# A nanobody against a Geodermatophilaceae antibiotic biosynthesis monooxygenase

The surface covered by this nanobody ran along a helical stretch of the target, through the loop that followed it and onto the start of a strand. The target was an antibiotic biosynthesis monooxygenase from a Geodermatophilaceae bacterium, possibly a single domain of that protein. All structures and binding effects described here were computed, and none was measured.

Target sequence: MIIVLAQASARPEHRDALAEALTRASVTSRNDPGCLAYSFHSDVEDANAFTSIERWENREDLDAHLATPHVAELIGGLQGKVTGPPVITVYEVSSSSVVG

Starting nanobody: EVQLVESGGGLVQPGGSLRLSCAASGFDEGIEIMAWFRQAPGKEREGVSGINTKSGKTYYADSVKGRFTISSDNAKNTVYLQMNSLRPEDTAVYYCARTLFVVSGFLNPNYVFYWGKGTLVTVSS

Here is the predicted structure of the unmutated complex.
């Protein structure tokens, strides 16, 4: 199982447009094979800061997702709307359990 | 302000060598995944080589494997492409690129976040 965090900051004048694009990307991405969870989150202390929280069955499914046309469209749509390139971190999970 | 500045292009005879440089500036952190793409006249832009400057992992298009070598100098935020055994089909404008990721060893231009202006390489007798 893989966890992915993608972090990006909107330019203030494009914040709402970015949020809308990220919402559509979340809906589409949840339908990609191997996607266990996918959502974007706005930082409560900085409305321009967005983070995805993603869970993928395995690296192959993540790679297939990244190769889709809809991901390419999302990335192309970020140009000019964010303050810098998104930071994307992959975590390979060895184990997980619910607290308690 | 992010800038990618290529240099080292020029005219060279078949079998010759050139070394391209890409100086990156304006990033908050060092460069991570950098790549070279090229576009020959009448063709689409294609990936040539890439490097993850933190892990050292490199990527090469099949057409350049064994002839081209990508490297980085992280202290200078500079990426290099050493091109040996050049052929006429290597003639193209070469672009430095900051890409977000590489999938299955493939350098897809749709994942490039910043492009340089390009430097022309002509391989001709």
């Amino acid at each position: 199982m893989i966890i992915v965090l993608a972090q990006a900051s909107a330019r203030p004048e494009h914040r709402d447009a970015l949020a809308e694009a990220l919402t559509r990307a979340s809906v589409t991405s949840r339908n990609d094979p191997g996607c266990l969870a996918y959502s974007f989150h706005s930082d409560v202390e900085d409305a321009n800061a967005f983070t995805s929280i993603e869970r993928w069955e395995n690296r192959e499914d993540l790679d297939a997702h990244l190769a889709t046309p809809h991901v390419a469209e999302l990335i192309g749509g970020l140009q000019g709307k964010v303050t810098g390139p998104p930071v994307i971190t992959v975590y390979e999970v060895s184990s997980s359990s619910v607290v308690g | 302000e992010v800038q990618l500045v290529e240099s080292g292009g020029g005219l060279v005879q078949p079998g010759g060598s050139l070394r391209l440089s890409c100086a990156a500036s304006g990033f908050d952190e060092g460069i991570e995944i950098m790549a070279w793409f090229r576009q020959a006249p009448g063709k689409e832009r294609e990936g040539v080589s890439g490097i993850n400057t933190k892990s050292g992992k490199t990527y090469y298009a099949d057409s350049v494997k064994g002839r081209f070598t990508i490297s980085s100098d992280n202290a200078k935020n500079t990426v290099y492409l050493q091109m040996n055994s050049l052929r006429p089909e290597d003639t193209a404008v070469y672009y430095c690129a900051r890409t977000l990721f590489v999938v299955s060893g493939f350098l897809n231009p749709n994942y490039v976040f910043y492009w340089g202006k390009g430097t022309l390489v002509t391989v001709s007798s």

Residues were numbered sequentially along each chain, without an antibody numbering scheme. Each round mutated the parent sequence, meaning the best design up to that point, and was compared with it.

## CDR3 across the helix and loop

In the starting model, the binder's Leu100, Phe101 and Tyr111 gathered around the target's Ile75. The binder's Val103 reached target residues Asp63 and Leu66, while its Phe113 lay against the target segment from Leu78 to Pro86.

Round 1 tried Tyr111→Leu, which ranked about level with the parent sequence and was not kept. The tyrosine had hydrogen-bonded to the backbone of the target's Leu66 and rested against Ala72 and Ile75. Leucine, which has no hydroxyl, only grazed these residues, and the binder's Phe101 also lost touch with Ile75. That so much could be given up suggested that the tyrosine's contacts were dispensable.

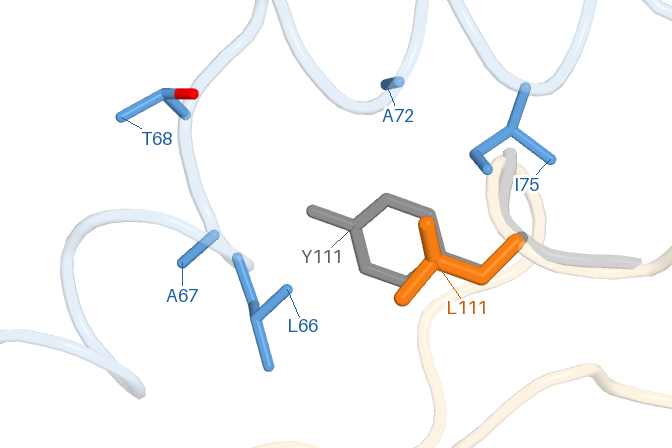
Tyr111→Leu near target residues Leu66, Ala72 and Ile75, with the old side chain in gray, the new one in orange and the target in blue. Dashes in these pictures mark polar contacts in a single prediction; the description keeps to bonds found in a majority of the models.

Leu100→Lys, in round 2, was strongly disfavored by the calculation. Leucine had sat against the target's Ile75, Pro85 and Pro86, whereas the lysine variant could not be placed reliably. These nonpolar side chains offer nothing to compensate a charge, which probably made the site unsuitable for lysine.

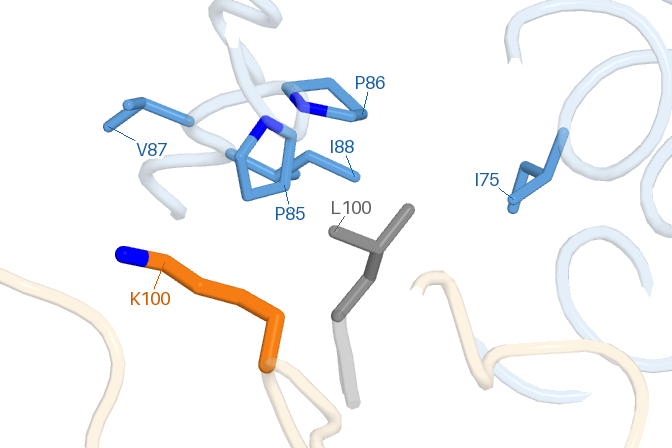
Leu100→Lys beside the target's Ile75, Pro85 and Pro86.

Round 3 combined Phe101→His/Tyr114→Gly and gave a much poorer predicted binder. Phe101 had occupied a hydrophobic patch formed by the target's Leu66, Ile75 and Ile88, and Tyr114 had leaned on Pro85. No dependable complex emerged for the mutant. Either a smaller, more polar ring at 101 or the missing side chain at 114 could have been responsible.

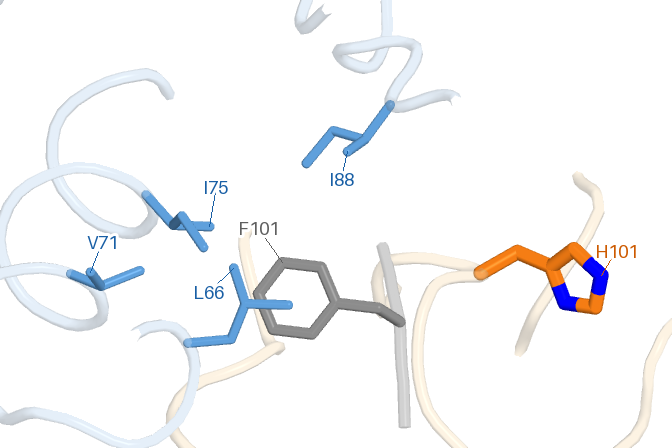
Phe101→His with target residues Leu66, Val71, Ile75 and Ile88.

In round 4, Phe113→Gln ranked far worse. The phenyl ring had fitted into a pocket lined by the target's Leu78, Gln79, Val82, Gly84, Pro85 and Pro86. With glutamine, the binder's position became uncertain. A flexible, polar amide was presumably a poor substitute for a flat ring in these largely nonpolar surroundings.

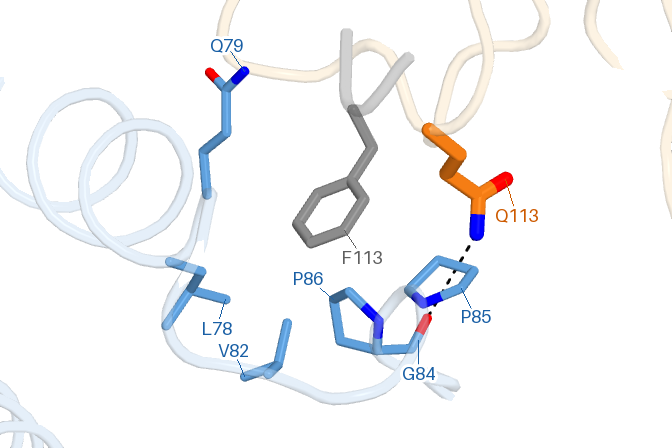
Phe113→Gln among the target's Leu78, Gln79, Val82, Pro85 and Pro86.

## The Asp63 edge and the loop pocket

Thr99→Ile/Val103→Thr made little difference to the calculation in round 5, and the parent sequence stayed. Position 99 had no lasting contact with the target as either residue. Threonine at 103 remained against the target's Asp63 but lost valine's contact with Leu66. This edge of the site appeared to tolerate a polar group of about valine's size.

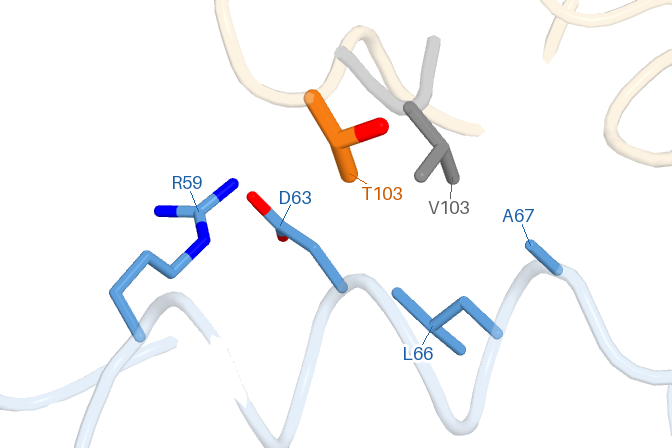
Val103→Thr near target residues Asp63, Leu66 and Ala67.

Round 6 introduced Phe113→Leu, which was computed to be unfavorable, though by less than glutamine. The ring's contacts from the target's Leu78 to Pro86 gave way to an unresolved binding mode. Since leucine is also hydrophobic, the pocket seemed to ask for a particular size and shape as well.

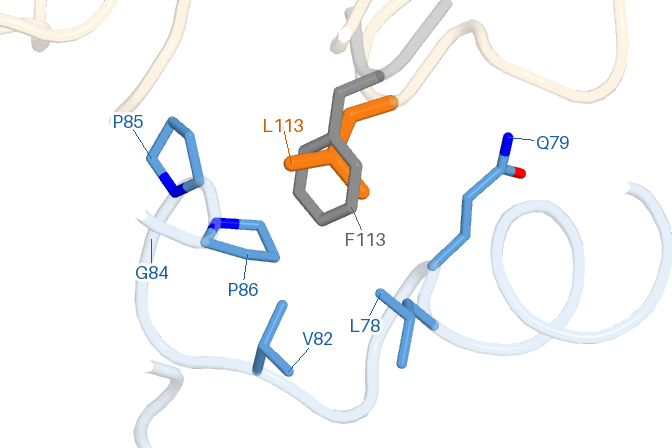
Phe113→Leu with the target's Leu78, Val82, Pro85 and Pro86.

Ser104→Asn, in round 7, was computed to be roughly neutral and was set aside. Serine had only brushed the target's Asp63, and asparagine did the same. Exchanging one short, uncharged polar side chain for another left this marginal contact as it was.

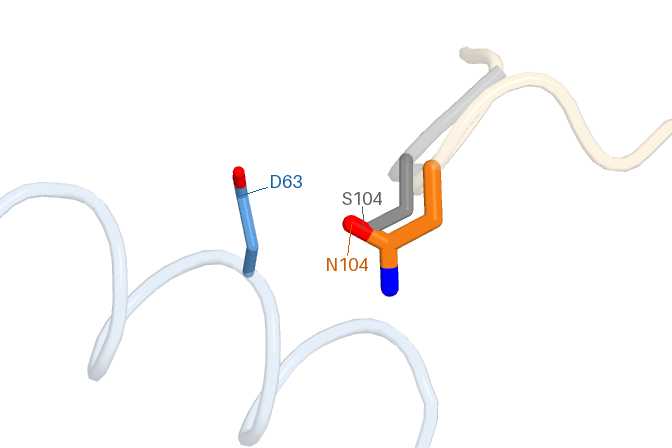
Ser104→Asn next to the target's Asp63.

In round 8, Phe113→Gly ranked worse. Glycine removed the ring that had filled the target's loop pocket, and no convincing arrangement of the two proteins was found. An empty pocket was a plausible cause, but the contacts did not explain why glycine was penalized less than glutamine.

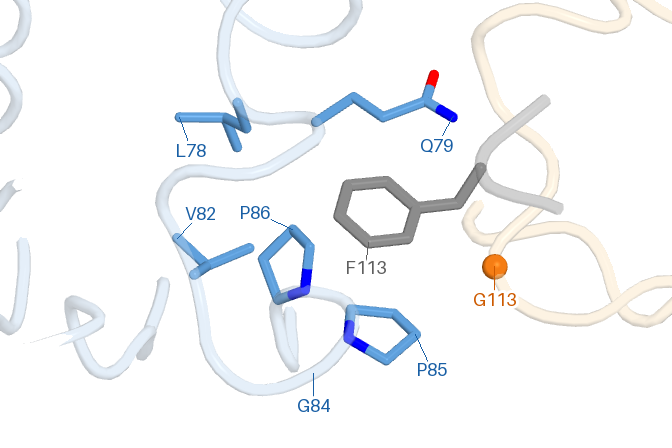
Phe113→Gly with target residues Leu78, Gln79, Val82, Pro85 and Pro86.

Round 9 paired Thr99→Met/Ser104→Arg and was favored by the calculation, so both mutations entered the parent sequence. Arginine lay against the target's Asp63, which serine had scarcely reached. Its length and positive charge plausibly suited an edge carrying both Asp63 and Glu60, although no salt bridge was seen. Met99, like threonine, made no persistent contact with the target, but an effect on the shape of CDR3 could not be excluded.

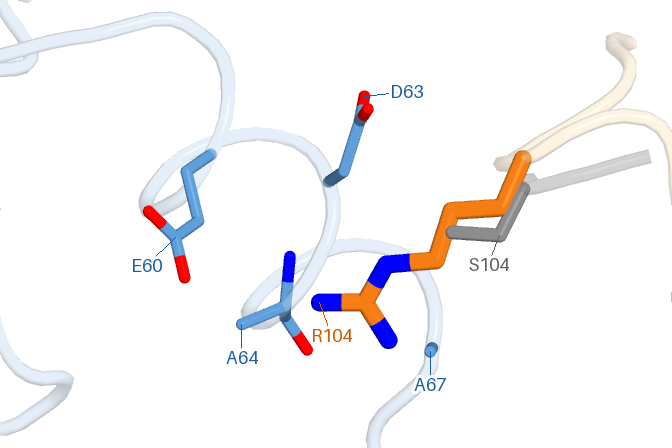
Ser104→Arg alongside the target's Glu60, Asp63, Ala64 and Ala67.

## The helical face around Leu66 and Ile75

Asn110→Ser/Tyr111→Asn ranked about the same as the parent sequence in round 10 and was not carried forward. Asn110 had rested on the target's Ala72, while serine only skimmed Ala72 and Ile75. Asparagine at 111 lost the hydrogen bond to Leu66 and kept just faint contact with Leu66 and Ile75. Elsewhere, the binder's Phe27 gained contact with the target's Pro85. As in round 1, this part of CDR3 appeared forgiving.

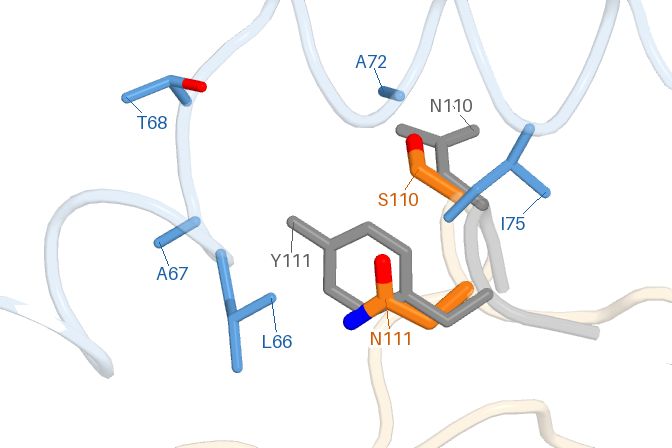
Asn110→Ser/Tyr111→Asn facing the target's Leu66, Ala72 and Ile75.

In round 11, Phe101→Trp/Tyr114→Ala was expected to hurt binding severely. The model no longer settled on a complex, leaving no clear replacement for Phe101's contacts with the target's Leu66, Ile75 and Ile88, or Tyr114's with Pro85. Tryptophan may have been too bulky for the patch. However, this round and round 3 both removed Tyr114, so neither isolated position 101.

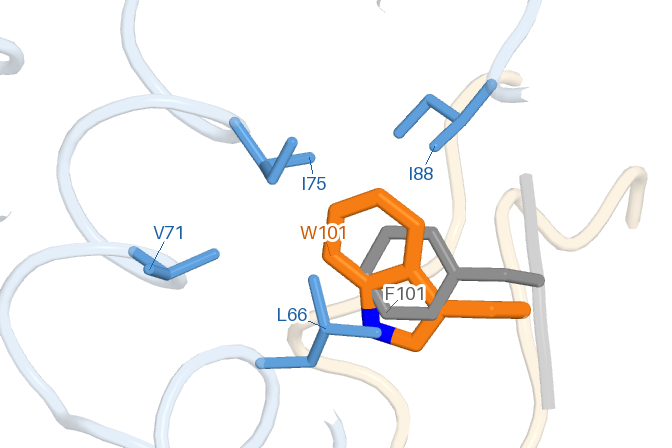
Phe101→Trp beside target residues Leu66, Val71, Ile75 and Ile88.

Round 12, Phe101→Met/Arg104→Gly, produced a poorer predicted binder. Methionine kept the target's Leu66 but lost Ile75 and Ile88, and glycine gave up arginine's contact with Asp63. Neighboring binder residues adjusted, with Leu100 trading Pro85 for Ile88 and Val103 trading Asp63 for Ala67. A flexible chain seemed to cover the patch less well than a phenyl ring, though losing the arginine might also have accounted for the decline.

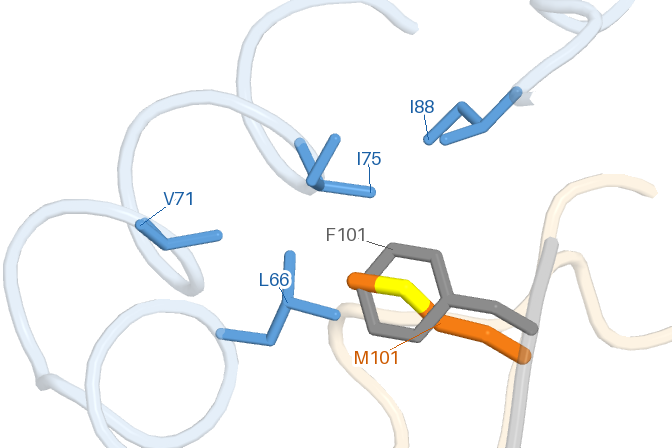
Phe101→Met with the target's Leu66, Val71, Ile75 and Ile88.

## The pocket from Leu78 to Pro86

Val103→Ala/Phe113→Trp ranked better in round 13 and became the parent sequence. Tryptophan retained all of phenylalanine's pocket contacts and added a backbone hydrogen bond with the target's Gln79. Alanine at 103 stayed on Leu66 and exchanged Asp63 for Ala67. The binder's Arg104 now also reached the target's Ala64, and Tyr111 reached Val71. The larger ring may have filled the pocket more fully, and the smaller residue may have let CDR3 settle against the helix, but their contributions were not separated.

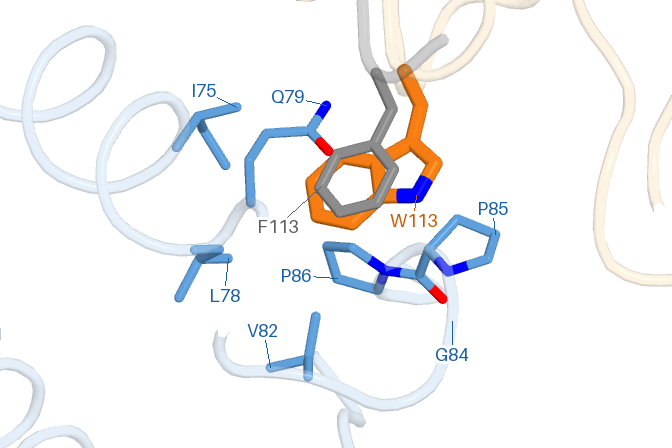
Phe113→Trp among target residues Leu78, Gln79, Val82, Gly84, Pro85 and Pro86.

Round 14 tested Trp113→Tyr, which was computed to be highly unfavorable. Tyrosine stayed against the target's Gln79, Gly84, Pro85 and Pro86 and hydrogen-bonded to the backbone of Gly84. It lost Leu78, Val82 and the backbone hydrogen bond with Gln79. Its hydroxyl may have drawn the ring away from the pocket's hydrophobic side. Together with the earlier variants, this suggested a preference for a large aromatic ring without a polar tip.

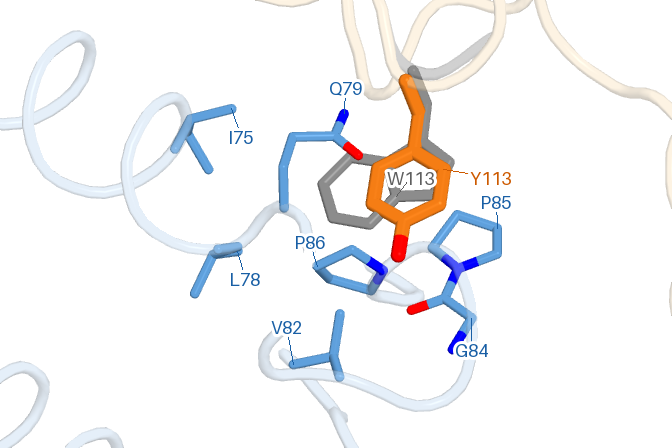
Trp113→Tyr with the target's Leu78, Gln79, Val82, Gly84, Pro85 and Pro86.

## CDR1 and CDR3 near the strand

Gly30→Val/Phe101→Lys, in round 15, was heavily disfavored by the calculation. Gly30 had grazed the target's Val87 and Phe101 had covered Leu66, Ile75 and Ile88, but neither replacement held a stable contact. The whole binder shifted, pulling Leu100 off Ile75, Ala103 off Leu66 and Arg104 off Asp63. In the new position, the binder's Asp28 formed a salt bridge with the target's Arg11 and its Arg98 met Pro85, while Arg104 came close to the like-charged Arg59 of the target. Putting a charge at the hydrophobic patch was a likely cause, although valine was never tested alone.

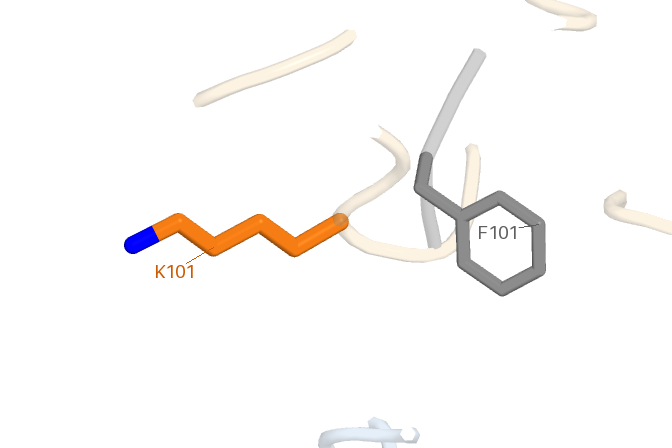
Phe101→Lys with the old binder laid onto the new pose, where no target residue is near enough to be drawn.

In round 16, Ile31→Phe/Leu100→Trp ranked much worse. Phenylalanine at 31 touched the target's Pro85, as isoleucine had. Tryptophan kept leucine's contacts with Ile75 and Pro86 and extended to Ile88, and the binder's Asn110 gained a hydrogen bond to the backbone of Ala72. Meanwhile, Phe101 lost Ile75, Tyr111 lost Val71 and Tyr114 lost Pro85. The added bulk, from either mutation or both, may have displaced neighbors that already fitted well.

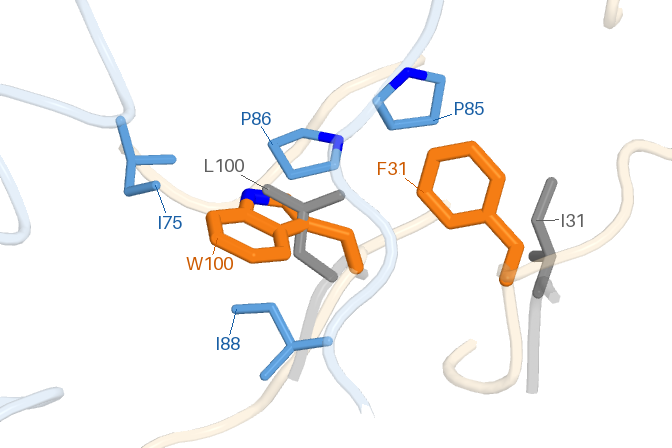
Ile31→Phe/Leu100→Trp near the target's Ile75, Pro85, Pro86 and Ile88.

Round 17 made the single mutation Gly30→Ser, which was expected to help and was kept. Where glycine had hardly met the target's Val87, serine sat against it. A small side chain probably filled a gap at the rim, and it may also have made CDR1 less flexible.

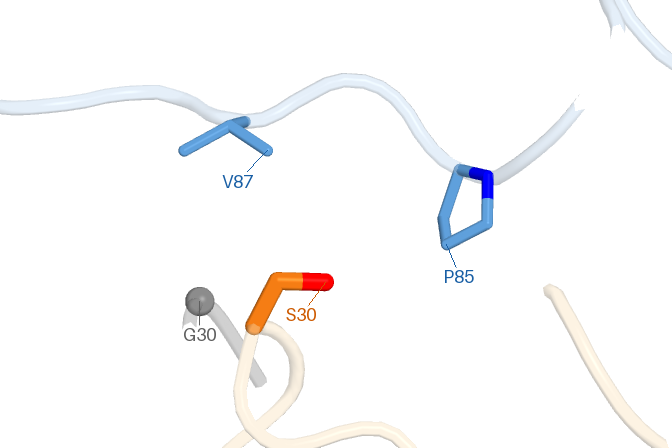
Gly30→Ser beside target residues Pro85 and Val87.

## The resulting interface

The best design came from round 17 and carried Gly30→Ser/Thr99→Met/Val103→Ala/Ser104→Arg/Phe113→Trp. It was a far better predicted binder than the starting nanobody, with moderate confidence in the modelled interface. In that model, the binder's Arg104 lay along the target's Asp63, Ala64 and Ala67 and made a backbone hydrogen bond with Asp63.

Final nanobody: EVQLVESGGGLVQPGGSLRLSCAASGFDESIEIMAWFRQAPGKEREGVSGINTKSGKTYYADSVKGRFTISSDNAKNTVYLQMNSLRPEDTAVYYCARMLFVARGFLNPNYVWYWGKGTLVTVSS

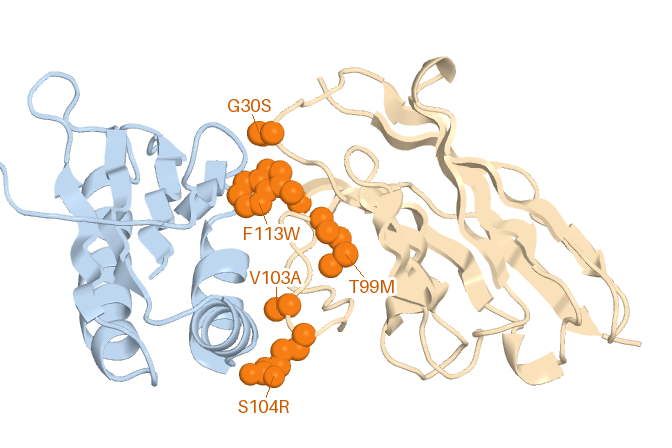
The whole final complex, with the target in pale blue, the binder in pale orange and the side chains that differ from the start as orange spheres.

## What the target asks of a binder

The predictions favored a hydrophobic core supplied by binder positions 100, 101 and 113. The clearest evidence concerned 113, where tryptophan or phenylalanine suited the target's pocket from Leu78 to Pro86, and glutamine, leucine, glycine and tyrosine were disfavored. Leucine was preferred at 100, against Ile75 and Pro86, and phenylalanine at 101, against Leu66, Ile75 and Ile88. Every replacement at 101 ranked worse, although each came with another mutation.

At the rim, the calculations favored serine at 30, facing the target's Val87. They also favored arginine at 104 near Asp63 and alanine at 103 near Leu66 and Ala67, each as part of a pair. Positions 110 and 111 accepted smaller side chains with little change.

The predictions argued against charge in the hydrophobic core, extra bulk around positions 31, 100 and 101, and a small or polar-tipped side chain at 113. A new hydrogen bond or salt bridge did not rescue any design that had lost its nonpolar fit at these core positions.